Interviewer: What surface of the target does the binder cover?

Designer: The target is NirD, the small subunit of nitrite reductase, from Actinomycetota. The covered patch is mostly loops and strands, with charged side chains beside nonpolar ones. Every structure and binding outcome we discuss is a computational prediction, not a measurement.

Interviewer: The target sequence is: MTAPGRLGDDAVRFDIEPFDGEVFEGEAIVAAEWVDVCAFDDLEPDRGVAALVGDVPVAVFRCWPDDSLHAVANIDPYTGASVIARGVVGSVGDRPVVASPLGKQRFDLRTGEAVDDGAAVRLPVHAVRVEDGRVLISRVPRPA

The starting design, a 64-residue minibinder, is: MREERKEALREIMAVYQDAVFDLYREGKIDAETRFILYEPLNKLFEAYIEEFGSEDLVLERRRR

The two are predicted to dock like this:
């Protein structure tokens, strides 16, 4: 239902609403590119899938029991190997995590923080949403 | 027979991963047990990546 974050030619001519300058700067500058990856029902709870979102390899997880969706970079920052989607989903307290199949690092799926190493390393996190039963992922990761 | 070894390792890793995941999905093991049972799989991933790299372990969704 919601159009992708790409602005068309005609959208430049219309302000969506009058704003103070500070609100305008926070949102209008960043154009996210949303990529249709798969059907939501294709995702098995607690099993990751790898997807190429533009040029970016991204790991996608649907977490049981709340069906929350998370998208993170597929490249393990400790090893450089593109393997995160093959990792095991779990939790540390109420933090959903994924354990990399290489080494023993667990990453917070919401923040990307490496929870076992004092959060010294961060896995890039991508925005994800569902629209009309389709999983859409932003090509641009969230700011750290 | 390097290609045959590569394909055999990929198949073993996939079959093992699926079997353990199915037990977890069916509620027969918990998340901690799944993590423990994946340790041999993770060793195979290490060996595979050392010999063959990880490029063909990503992009499955797009190639299909």
């Amino acid at each position: 239902m919601t159009a992708p974050g790409r602005l068309g030619d005609d959208a430049v001519r219309f302000d969506i609403e009058p704003f103070d300058g500070e609100v305008f700067e926070g949102e209008a500058i960043v154009a996210a590119e949303w990529v249709d990856v798969c059907a939501f029902d294709d995702l098995e709870p607690d099993r990751g899938v790898a997807a190429l979102v533009g040029d970016v390899p991204v790991a996608v997880f649907r977490c049981w029991p709340d069906d929350s969706l998370h998208a993170v970079a597929n490249i393990d920052p400790y090893t450089g190997a593109s393997v995160i989607a093959r990792g095991v989903v779990g939790s540390v307290g109420d933090r959903p995590v994924v354990a990399s199949p290489l080494g023993k690092q667990r990453f917070d799926l919401r923040t990307g923080e490496a929870v076992d190493d004092g959060a010294a390393v961060r896995l890039p996190v991508h925005a994800v949403r569902v629209e009309d039963g389709r999983v859409l992922i932003s090509r641009v990761p969230r700011p750290a | 027979m390097r290609e045959e070894r590569k394909e055999a390792l990929r198949e073993i890793m996939a079959v093992y991963q699926d079997a353990v995941f199915d037990l977890y999905r069916e509620g027969k093991i918990d998340a901690e047990t799944r993590f423990i049972l994946y340790e041999p799989l993770n060793k195979l991933f290490e060996a595979y990546i050392e010999e063959f790299g990880s490029e063909d372990l990503v992009l499955e969704r797009r190639r299909r």

Each step mutates the baseline, the best design so far. What happens with Y24H and E46D?

Designer: Binder Tyr24, in helix 1, lies against target Asp46 and hydrogen-bonds to it. Binder Glu46, in helix 2, grazes target Leu102 and Gly103. Computed binding goes down, and the variant has no reliable placement. The shorter histidine may miss Asp46, but either mutation could be responsible.

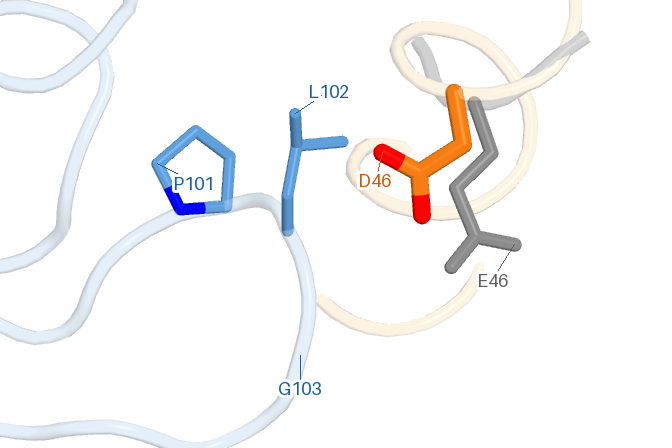
E46D on the earlier pose near target Pro101, Leu102 and Gly103, with the old side chain gray, the new one orange and target residues blue. Dashes in these pictures mark polar contacts in a single prediction; the text counts only contacts that most of the models share.

Interviewer: What about S54N with D56I?

Designer: Both are in the binder's tail loop. Ser54 touches target Ala81 and hydrogen-bonds to the backbone of target Ser82, while Asp56 has no steady partner. Predicted binding is about the same. In a shifted pose, Asn54 keeps the hydrogen bond and Ile56 meets target Leu52 and Pro57, but binder Phe45 leaves target Pro101. Gains and losses may cancel.

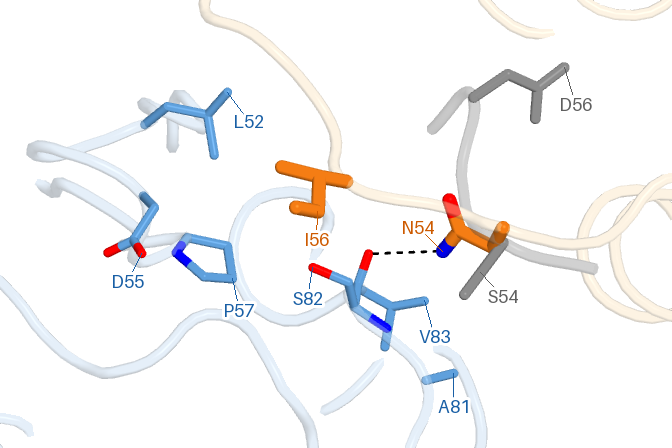
S54N and D56I near target Leu52, Pro57, Ala81 and Ser82.

Interviewer: And F35Y with R61V?

Designer: Binder Phe35, in helix 2, rests on target Ala99, and Arg61, in the tail, on target Ala51. Computed binding hardly changes. The pose moves, Tyr35 meets target Val88, and Val61 has no lasting contact, so the arginine's contact seems dispensable.

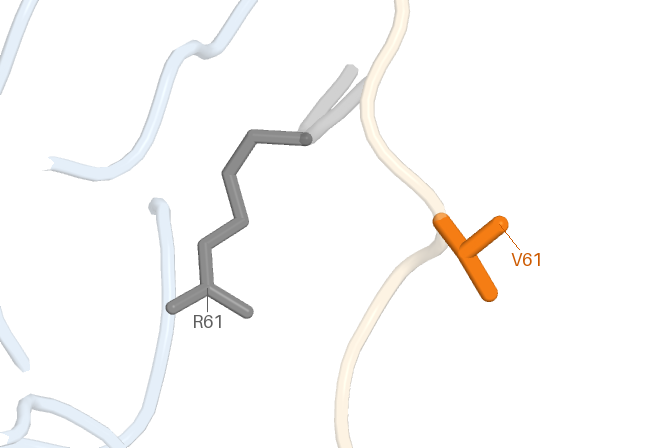
R61V, with the old binder laid onto the new pose and no target residue close enough to draw.

Interviewer: What does R25D do?

Designer: Binder Arg25, in helix 1, forms a salt bridge with target Glu44. The mutant is less likely to bind, by the model, and its position is uncertain. Aspartate would bring negative charge toward Glu44, plausibly turning attraction into repulsion.

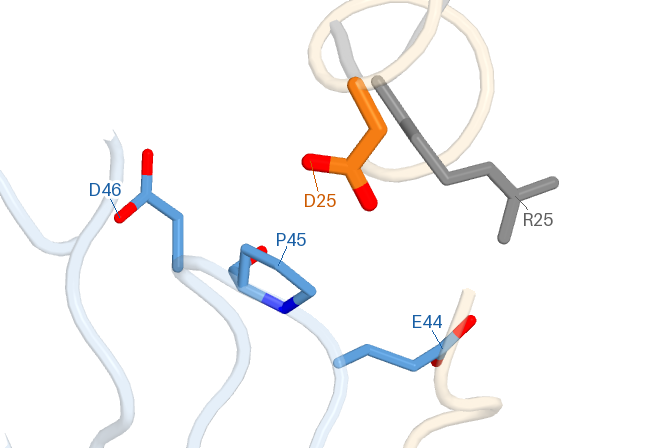
R25D on the earlier pose, near target Glu44, Pro45 and Asp46.

Interviewer: How about D18Y?

Designer: Binder Asp18, also in helix 1, makes a salt bridge with target Arg47. The result is a poorer predicted binder with no dependable pose. Tyrosine is neutral, so the lost charge pair is the likely cause.

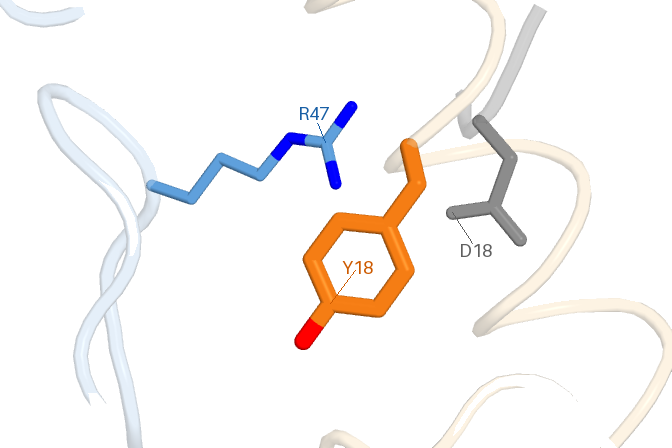
D18Y beside target Arg47.

Interviewer: And R62T, in the tail?

Designer: Binder Arg62 has no consistent contact. Computed binding stays level. Thr62 settles against target Ala51 and Leu52 as the pose shifts, but a contact from a presumably mobile tail may be worth little.

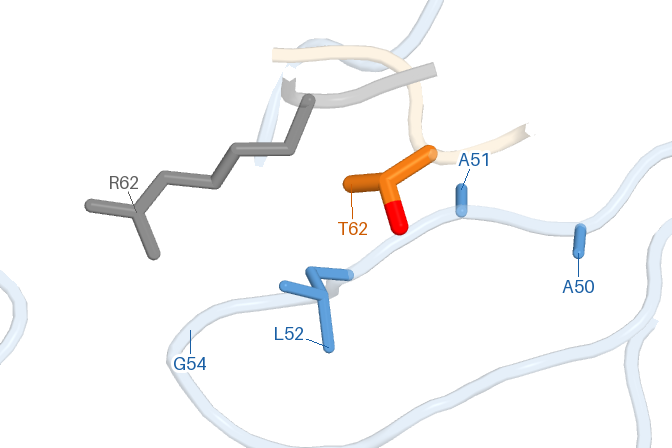
R62T near target Ala50, Ala51 and Leu52.

Interviewer: What comes of Q17E with F45L?

Designer: Binder Gln17, in helix 1, only brushes target Arg47 and Arg86. Phe45, in helix 2, leans on target Arg86 and Pro101. Computed binding goes up sharply, and this becomes the baseline. In an adjusted pose, Glu17 forms a salt bridge with Arg47, Leu45 adds target Val83 and Leu102 to the old contacts, and binder Phe35 gains target Val88. An acid suits the nearby arginines, and leucine may nestle where a flat ring cannot, though this step cannot divide the credit.

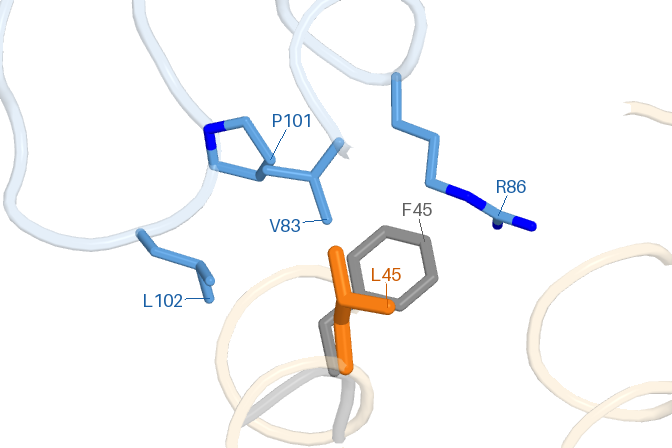
F45L, with the old binder laid onto the new pose, among target Val83, Arg86, Pro101 and Leu102.

Interviewer: What about F21Y and Y38H?

Designer: Binder Phe21, in helix 1, lies against target Glu44 and Arg47, and Tyr38, in helix 2, against target Val88. By the model, the variant is more likely to bind, so both mutations carry forward. Tyr21 and His38 keep those contacts, and Tyr21 also hydrogen-bonds to the backbone of target Pro45. The pose shifts, and binder Arg25 trades its salt bridge for contact with Pro45. The new hydroxyl is an appealing explanation, but His38 may contribute too.

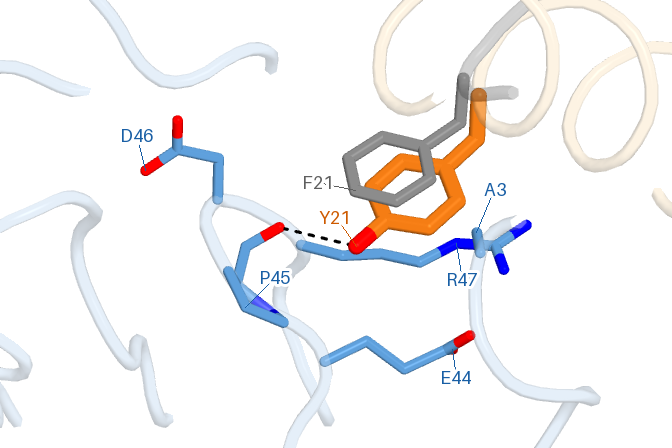
F21Y beside target Glu44, Pro45, Asp46 and Arg47.

Interviewer: And E17L with R62K?

Designer: Binder Glu17 pairs with target Arg47, while Arg62 still has no regular partner. Computed binding drops steeply. Leu17 touches Arg47 but cannot complement its charge, and Lys62 stays free. The shifted pose adds some contacts, including a hydrogen bond from binder Asn42 to the backbone of target Pro101, but they apparently cannot replace the salt bridge.

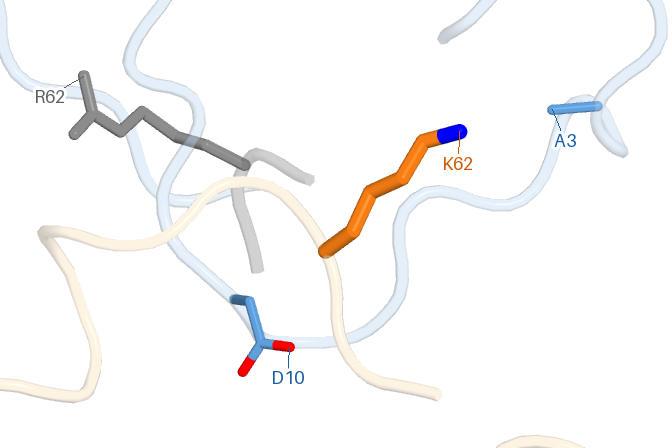
R62K, with the old binder laid onto the new pose, near target Ala3 and Asp10.

Interviewer: What does A19I do?

Designer: Binder Ala19, in helix 1, makes no steady contact with NirD. The mutant is about as likely to bind, by the model. Ile19 finds no partner either, so its extra bulk probably sits outside the interface.

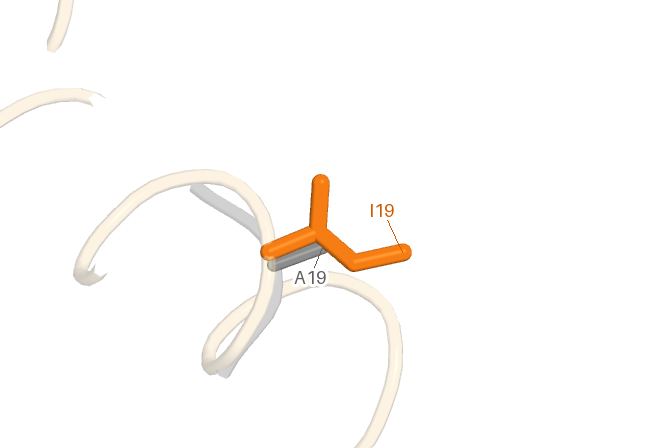
A19I, with no target residue near enough to draw.

Interviewer: And L45F, restoring the starting residue?

Designer: Binder Leu45 sits against target Val83, Arg86 and Pro101. Computed binding goes down. Phe45 misses Val83, binder Phe35 loses target Val88, and binder Glu17 switches from target Arg47 to Arg86. Leucine therefore earns some credit of its own, perhaps because its branched shape seats the helix better.

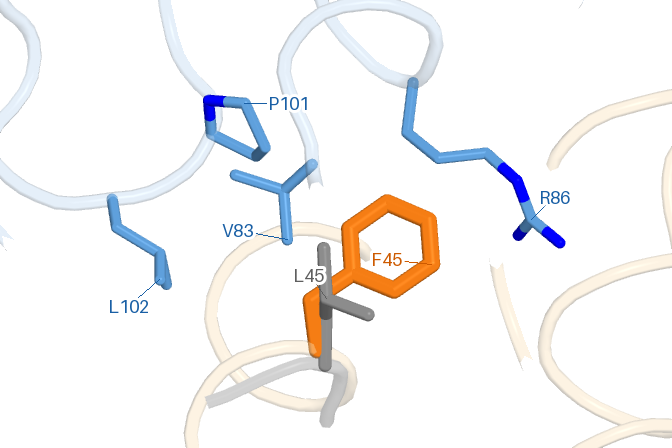
L45F among target Val83, Arg86, Pro101 and Leu102.

Interviewer: What happens with R34V and N42V?

Designer: Both are in binder helix 2. Arg34 hydrogen-bonds to the backbone of target Asp46 and lies along target Val88, while Asn42 touches target Pro101. This is a far poorer predicted binder, with no trustworthy placement. Valine lacks arginine's reach and hydrogen-bond donors, and it is not well suited to helices. Either mutation, or both, could explain the loss.

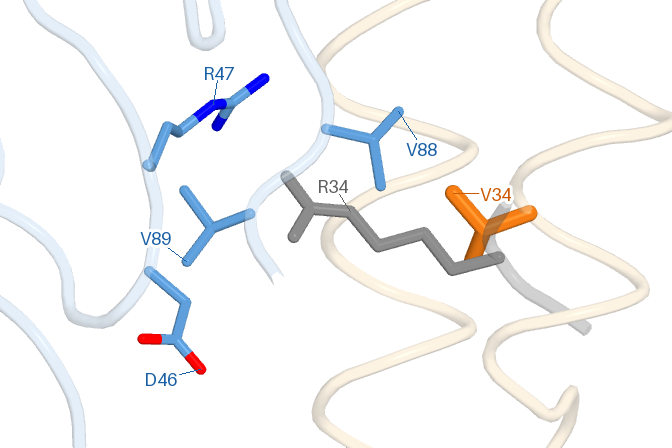
R34V near target Asp46, Arg47, Val88 and Val89.

Interviewer: How does F35Y fare alone?

Designer: Binder Phe35 now spans target Val88 and Ala99. Predicted binding is essentially unchanged. Tyr35 keeps both contacts, suggesting that the ring does the work and the hydroxyl adds little.

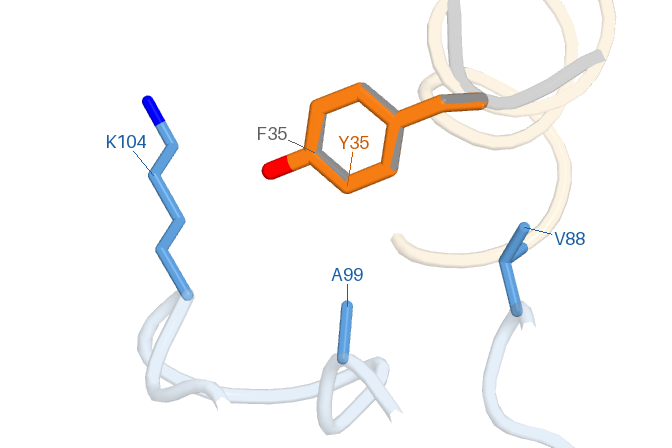
F35Y near target Val88, Ala99 and Lys104.

Interviewer: And E17L alone?

Designer: It removes binder Glu17's salt bridge to target Arg47. The mutant is much less likely to bind, by the model. The pose shifts, and Leu17 only skims Arg47. This mutation is thus enough for a large loss without R62K, which points to a need for negative charge here.

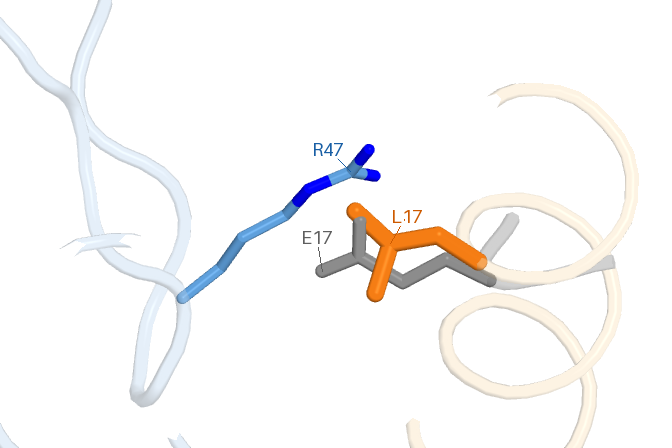
E17L beside target Arg47.

Interviewer: What about I49V?

Designer: Binder Ile49, in helix 2, touches target Ala81. The mutant is a better predicted binder and becomes the baseline. Val49 contacts target Leu102 instead, and binder Arg64, at the tail's tip, gains a salt bridge with target Glu44. A smaller nonpolar side chain may fit more comfortably, though the contacts do not settle why.

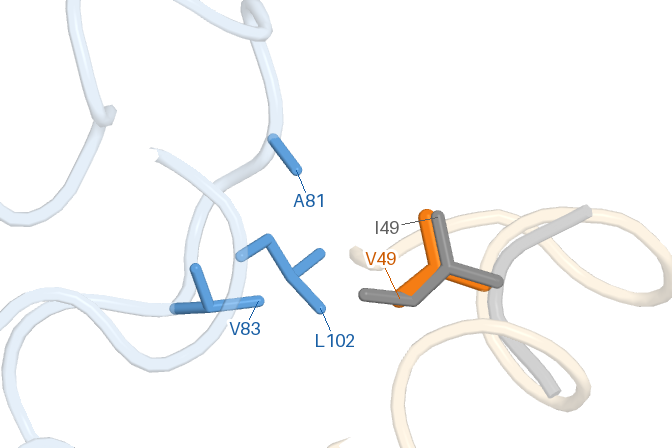
I49V near target Ala81, Val83 and Leu102.

Interviewer: What do S54N and D56I do on this baseline?

Designer: Binder Ser54 touches target Ala81 and Ser82, hydrogen-bonding to the latter's backbone, and Asp56 remains unpartnered. Computed binding goes down. Asn54 adds a hydrogen bond to the backbone of target Gly80, but Ile56 only grazes target Asn74 and Ser82, and binder Leu57 loses target Arg86. The pair was neutral earlier, so its effect seems to depend on how the tail already lies.

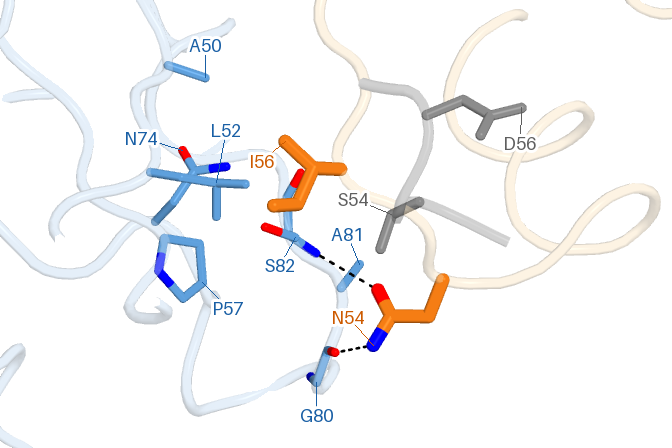
S54N and D56I near target Asn74, Gly80, Ala81 and Ser82.

Interviewer: And D18Y on this baseline?

Designer: Binder Asp18 still has its salt bridge to target Arg47. The mutant is less likely to bind, by the model. Tyr18 lies against target Glu44 and Arg47 and hydrogen-bonds to both, while binder Arg64 loses its bridge to Glu44. As before, a neutral ring seems a poor substitute for the charge.

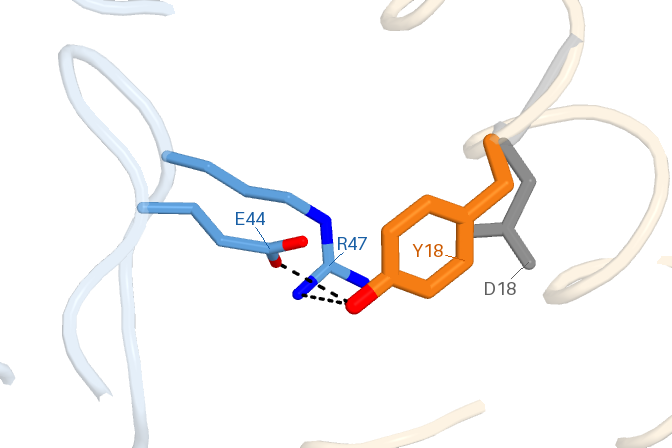
D18Y beside target Glu44 and Arg47.

Interviewer: Which design comes out best overall?

Designer: The one carrying Q17E, F21Y, Y38H, F45L and I49V. It is a far better predicted binder than the start, with a confidently modelled interface.

Its sequence is: MREERKEALREIMAVYEDAVYDLYREGKIDAETRFILHEPLNKLLEAYVEEFGSEDLVLERRRR

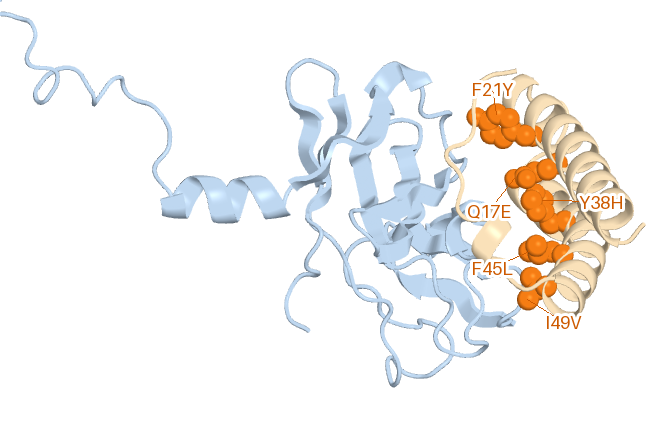
The final complex, with the target pale blue, the binder pale orange and side chains that differ from the start as orange spheres.

Interviewer: So what does this target want from a binder?

Designer: On helix 1, the predictions favor acids at binder positions 17 and 18, both pairing with target Arg47. Around the target loop from Glu44 to Arg47, they favor keeping binder Tyr21, Tyr24 and Arg34 as hydrogen-bonding partners, although each was changed only alongside another mutation. Binder Arg25 ends up against target Pro45 and Trp64.

On helix 2, they favor an aromatic ring at binder position 35 over target Val88 and Ala99, with His38 accommodated nearby. Modest aliphatic side chains suit the rest: binder Leu45 against target Val83, Arg86, Pro101 and Leu102, and binder Val49 against Leu102.

The predictions argue against nonpolar or aromatic replacements for the two acids, aspartate at binder position 25, phenylalanine at 45, and valines at 34 and 42 together. None of the tail mutations raises computed binding, even when it adds contacts.